Recognition of a plant macrophage migration inhibitory factor by a minibinder

The starting design is a 71-residue minibinder that lays its first strand along a strand of its target, macrophage migration inhibitory factor from a flowering plant (Mesangiospermae). All structures and binding effects here are computed and would have to be confirmed by experiment.

Target sequence: MPCLTLSTNVNLEGVDTSAVLAEATRVVADVIDKPQNVCLYVMVVLKGSVPICFGGTQQPAAYGELVSIGGLDPVTNKKISAGIATILSKNLSIPKSRFFLLFFDTKANPAQELAHCLHALHQE

Starting design: MERLTEEELEAMAIAKALVRASRSPDVIVSVSFFTPPDPDDEDDLYIVNIEARRDPSGEARIVDVDRSRLN

A model of the two together, with the target as the first chain:
């Protein structure tokens, strides 16, 4: 079950977030090998007004995390990244060069494993 | 020959660190980002994807660095 979380420092007030969520779901579902079934099991979370510094500046930016039990490879990752970047550029005016997307592909508890890895990275 | 940008080197370090922190031997961590070869033309972008995983010995390794023209 793929779960895409998108965090941005852009304020979502006045944004058609239902459209953003639907477009992002479709991008993920269309790229993964089982698009009809995956569409029913894709989760997208959108968080606005999150403090973000990227490249030393707090200009509009976004950070994404996609966790999945299988189904990710370099070709799908690039297609997902390009599709999501286009959605964020069109709807939130976030430059594509200020978006990065992290992919976790594992067979066991990908969401719990992601949280553990991010915590351990901060302890280093 | 690969000429790695500062951004690519940082992404590689992050991806490897996340693989090292993982308790799962089968985790694959990738980082994707966009870079304009001309900073004045944000519509002409490369997409970069960096992938890391554990090798058979258990060490975290970068297994792919891919740059593609977005257009």
């Amino acid at each position: 079950m793929p779960c895409l979380t998108l965090s941005t420092n852009v304020n979502l007030e006045g944004v058609d977030t239902s459209a953003v969520l639907a477009e992002a779901t479709r991008v993920v579902a269309d790229v993964i090998d089982k698009p009809q079934n995956v569409c029913l099991y894709v989760m997208v979370v959108l968080k606005g007004s999150v403090p973000i510094c990227f490249g030393g500046t707090q200009q509009p930016a976004a950070y994404g995390e996609l966790v999945s039990i299988g189904g990710l490879d370099p070709v799908t990752n690039k297609k997902i990244s390009a599709g999501i970047a286009t959605i964020l550029s069109k709807n939130l005016s976030i430059p594509k060069s200020r978006f990065f997307l992290l992919f976790f592909d594992t067979k066991a508890n990908p969401a719990q494993e992601l949280a553990h890895c991010l915590h351990a990275l901060h302890q280093e | 020959m690969e000429r790695l940008t500062e951004e690519e080197l940082e992404a590689m370090a992050i991806a490897k660190a996340l693989v090292r922190a993982s308790r799962s031997p089968d985790v694959i961590v990738s980082v994707s980002f966009f870079t304009p070869p001309d900073p004045d033309d944000e519509d002409d972008l490369y997409i970069v994807n960096i992938e890391a995983r554990r090798d058979p010995s258990g060490e975290a390794r970068i297994v792919d660095v891919d740059r593609s023209r977005l257009n």

Binder I28, S30 and S32 form backbone hydrogen bonds with target D105, F103 and L101. Binder L18, in helix 1, covers a hydrophobic patch around target L102 and F104, while binder F34 rests against target S81, A82, A85, K96 and F99. Binder I47, D66 and S68 surround target K78. Each design is compared with its parent, the best design so far, and all substitutions are in the binder.

1. With A to W at position 21 and S to I at position 68, computed binding goes down. In the parent, A21 meets target H116 and C117, and S68 hydrogen-bonds to target K78. The new design cannot be placed reliably, so crowding by tryptophan and loss of the hydroxyl are only possible causes.

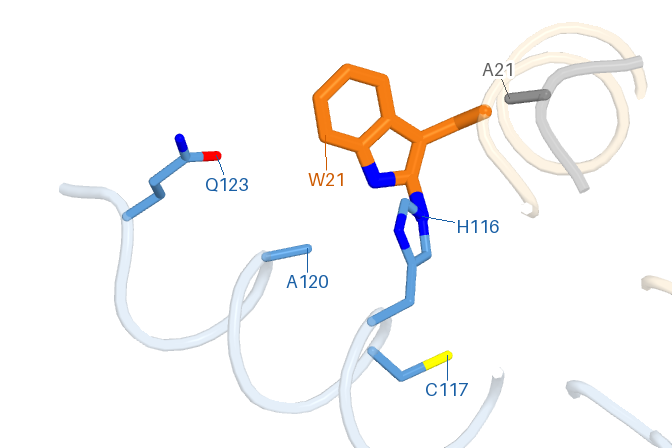
A to W at position 21, with the old side chain gray, the new one orange and target residues, including H116 and C117, blue. In every panel, a dashed line is a polar contact in that particular model; the text goes by what most predictions agree on, which may be fewer bonds.

2. Substituting A to Y at position 17 and I to Q at position 47 decreases predicted affinity. Binder A17 only grazes target L121, whereas I47 on strand 2 leans on target K78. Glutamine may suit the lysine's aliphatic stem less well, but no dependable complex emerges to show this.

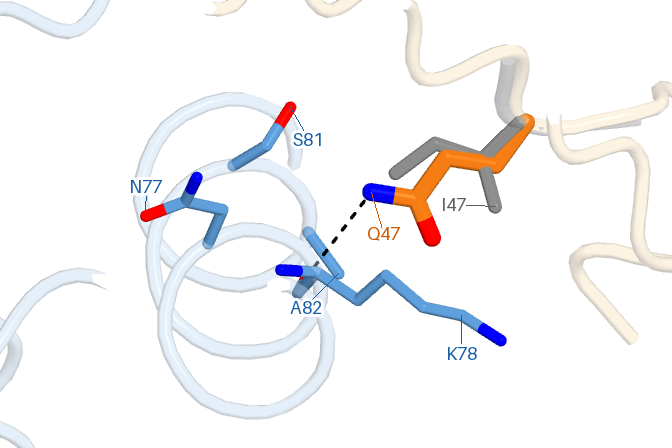
I to Q at position 47, near target K78 and A82.

3. The pair R to H at position 23 and V to W at position 31 is computed to be unfavorable. The parent's loop residue R23 engages target E113 and H116, and its V31 sits against target F100 and L102. Tryptophan may be too bulky beside the paired strands, although the new arrangement is uncertain.

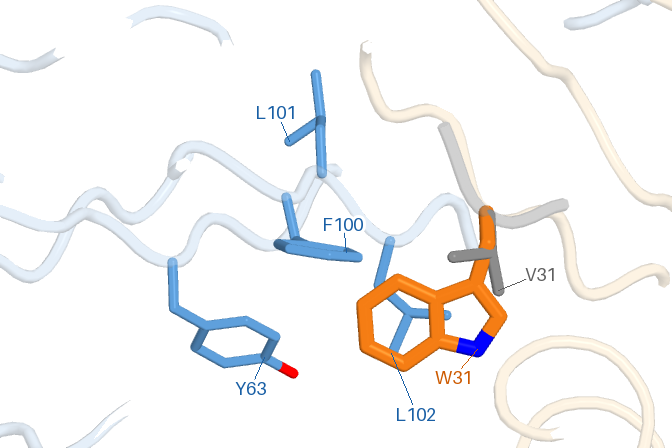
V to W at position 31, near target F100 and L102.

4. After F to N at position 34 and E to W at position 42, predicted binding is reduced. Binder E42 hardly reaches target P95, but F34 spans the surface from target S81 to F99. Losing that ring is the likelier cause, though the model settles on no clear binding mode.

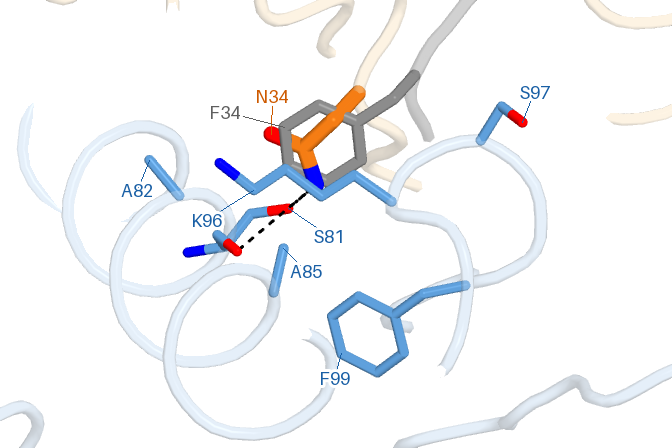
F to N at position 34, near target S81, A85 and F99.

5. For F to K at position 34 with I to V at position 47, predicted affinity is lower. A flexible, charged chain replaces the ring beside target A82 and A85, and valine offers target K78 less surface. Either could cost hydrophobic packing, but the resulting geometry is unresolved.

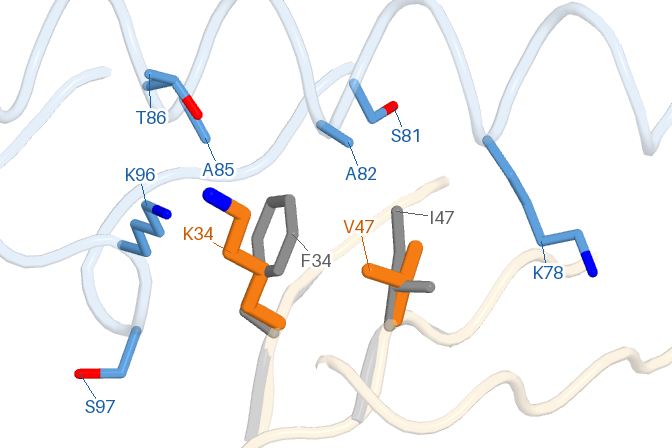
F to K at position 34 and I to V at position 47, overlaid on the parent's pose near target K78, A85 and K96.

6. Combining V to I at position 27 with L to P at position 45 leaves predicted binding essentially unchanged. Binder I27 keeps valine's contact with target T106 but not F104, and P45 gives up leucine's contact with target K96. A new contact between binder L70 and target K78 may partly compensate.

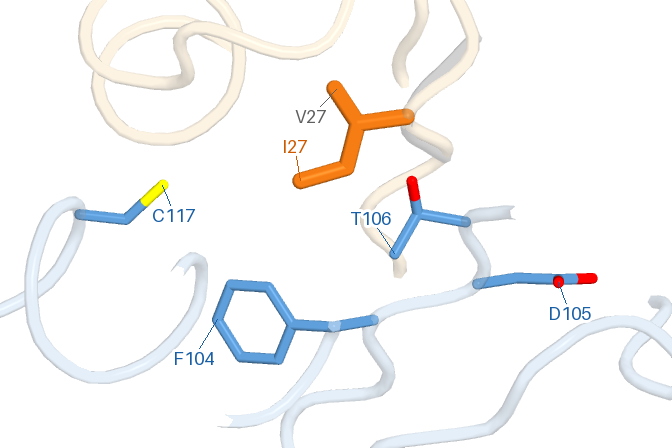
V to I at position 27, near target F104 and T106.

7. With R to S at position 23 and I to W at position 28, computed binding holds about level. Binder S23 trades contact with target H116 for another hydrogen bond to target E113. Binder W28 preserves the strand pairing and spreads over target L72, D73, P74 and N77. Losses elsewhere, including the bond from binder S30 to target N77, may offset this added surface.

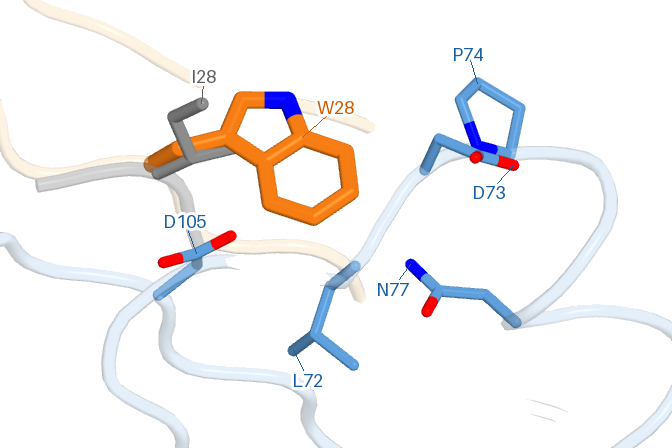
I to W at position 28, near target P74, N77 and D105.

8. Substituting V to R at position 31 and F to W at position 33 lowers predicted affinity. Both parent residues lie on strand 1 and touch target F100. Charge and extra bulk plausibly suit this nonpolar surface poorly, though no trustworthy structure confirms it.

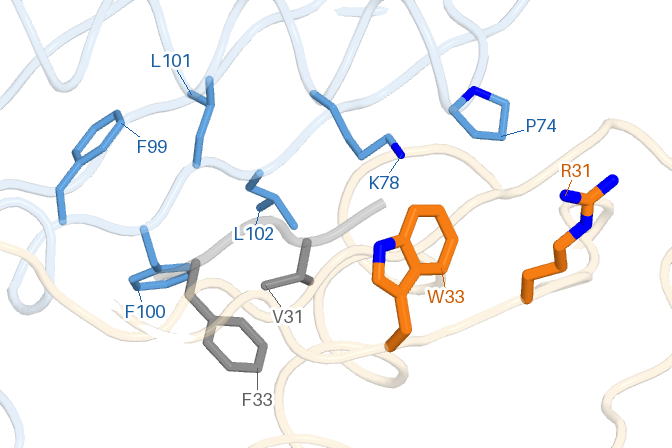
V to R at position 31 and F to W at position 33, overlaid on the parent's pose near target F100 and L102.

9. Together, I to V at position 28 and S to W at position 32 are computed to be unfavorable. In the parent, both positions pair with the target strand, and S32 also hydrogen-bonds to target S81. The new placement is uncertain, but an indole may not fit between the target's strand and helix.

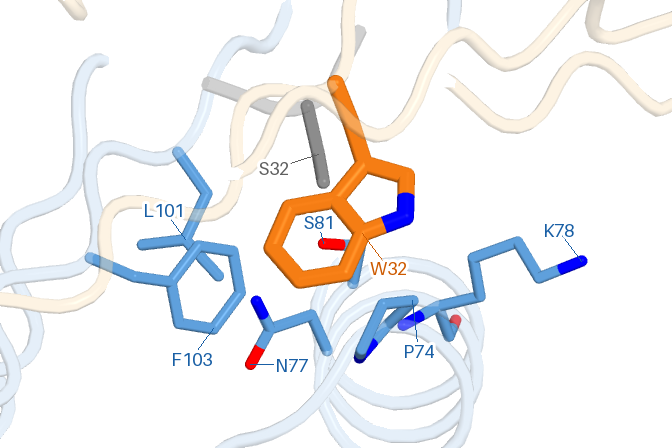
S to W at position 32, overlaid on the parent's pose near target N77, S81 and F103.

10. With V to A at position 29 and N to F at position 49, predicted affinity stays about the same. Binder F49 presses against target N77 and F103, which asparagine only brushes, while A29 largely loses valine's hold on target F104. Gain and loss may cancel, and the starting design remains the parent.

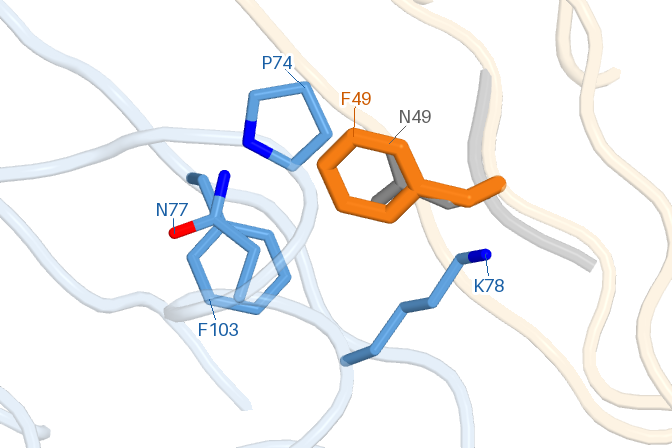
N to F at position 49, near target N77 and F103.

11. With L to Y at position 18 and S to V at position 32, predicted affinity increases greatly. Binder V32 keeps its backbone pairing and exchanges serine's hydrogen bond for packing against target N77, S81 and F103. Nearby, binder N49 gains a hydrogen bond to target N77. Binder Y18 retains target L102 and F104 but leaves C117, L118 and L121, and binder A21 and S22 lose their hydrogen bonds to the target. Valine, a good strand former, may fill a space too small for tryptophan, but neither substitution is tested alone. This design becomes the parent.

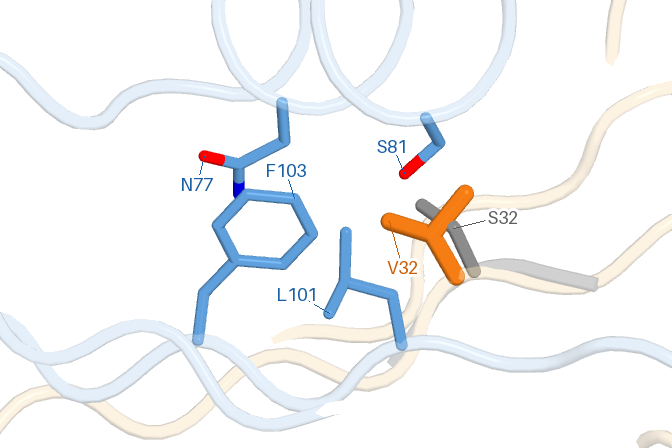
S to V at position 32, near target N77, S81 and F103.

12. After S to N at position 24 and E to S at position 51, predicted binding is improved. In this parent S24 has no stable partner, whereas the longer N24 hydrogen-bonds to the backbone of target T106. Binder position 51 loses a marginal contact with target P74, which binder D64 now meets. The new bond may contribute, and both substitutions are carried forward.

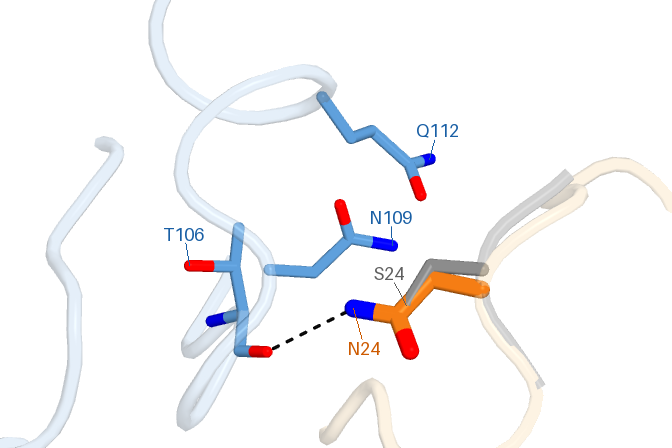
S to N at position 24, near target T106 and N109.

13. The pair N to D at position 24 and D to A at position 64 leaves computed binding much as it is. Binder D24 bonds to the backbone of target K107 instead of T106, and A64 largely withdraws from target P74. One loop bond may stand in for the other. Neither substitution is kept.

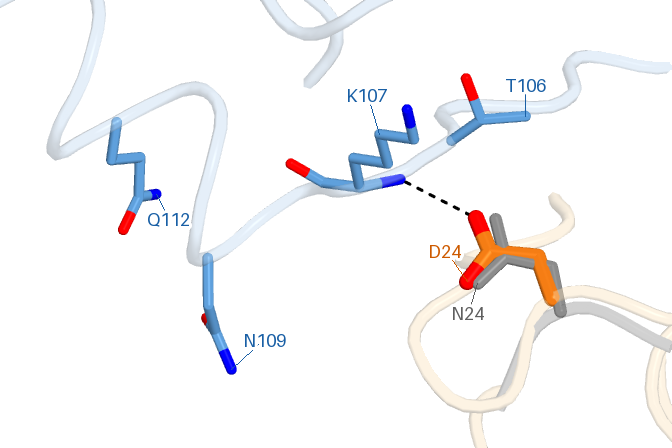
N to D at position 24, near target T106 and K107.

14. For F to Q at position 34 with L to Y at position 45, computed binding goes down. Of the ring's partners, binder Q34 retains only target K96, and Y45 lacks leucine's contact with that lysine. The result again suggests that position 34 needs nonpolar bulk, especially as design 6 tolerates losing the leucine.

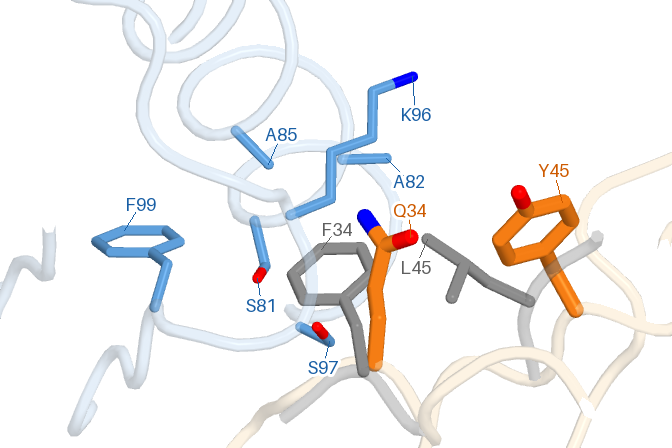
F to Q at position 34 and L to Y at position 45, near target A85, K96 and F99.

15. With V to L at position 27 and Y to L at position 46, predicted affinity is higher. The parent's V27 only skims target D105, whereas L27 reaches target F104 and T106. Binder position 46 makes no lasting target contact in either form, so the reach of L27 is the likelier explanation, though an effect within the binder is possible. Both substitutions join the parent.

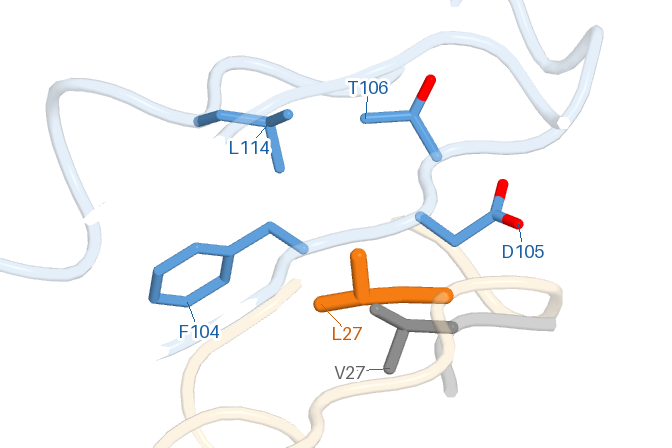
V to L at position 27, near target F104 and T106.

16. Substituting P to G at position 56 and S to D at position 68 leaves predicted binding about the same. Binder loop position 56 does not engage the target. On strand 3, D68 turns serine's hydrogen bond with target K78 into a salt bridge, which may add little because binder D66 already pairs with that charge. The parent stands.

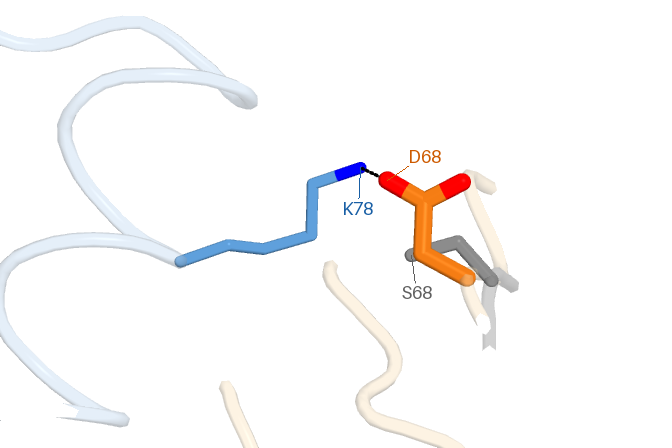
S to D at position 68, beside target K78.

17. With R to V at position 61 and S to D at position 68, predicted affinity is effectively unchanged. Neither residue at binder position 61 holds the target, and D68 again bridges to target K78. The repeat suggests that a second carboxylate offers no advantage over serine.

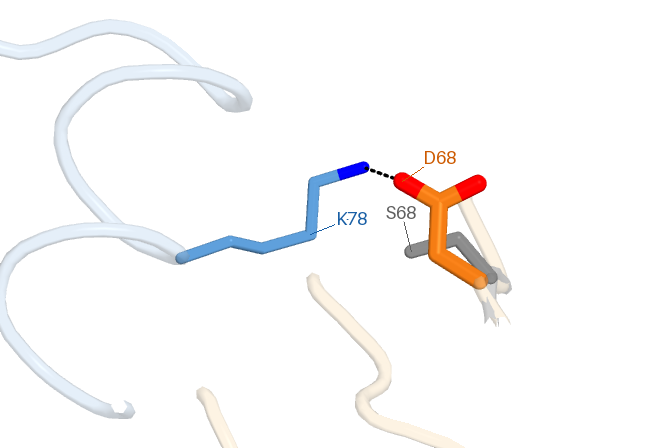
S to D at position 68, with target K78.

The best design overall is design 15, with far higher predicted affinity than the start. It carries L to Y at position 18, S to N at 24, V to L at 27, S to V at 32, Y to L at 46 and E to S at 51.

Final design: MERLTEEELEAMAIAKAYVRASRNPDLIVSVVFFTPPDPDDEDDLLIVNISARRDPSGEARIVDVDRSRLN

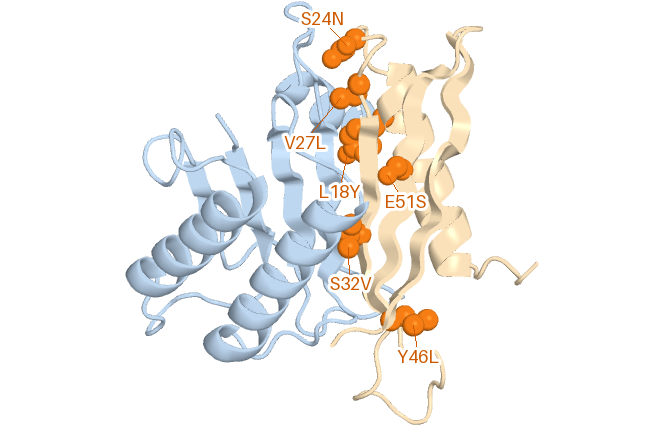
The final complex, with the target pale blue, the binder pale orange and side chains that differ from the start as orange spheres.

The predictions favor a binder that pairs positions 28, 30 and 32 with the target strand from L101 to D105 and surrounds this pairing with well-sized nonpolar side chains. These are valines at 31 and 32, phenylalanine at 34 against target A82, A85 and F99, and tyrosine at 18 and leucine at 27 over target F104. Polar groups suit the edges, where binder N24 meets the backbone of target T106, binder N49 meets target N77, and binder D66 and S68 meet target K78.

They disfavor polar or charged replacements at binder position 34, tryptophan at 31 or 32, and arginine at 31. Added aromatic surface at 28 or 49 and added charge at 68 bring no clear computed gain. Because all substitutions come in pairs, each preference for a single position remains an inference.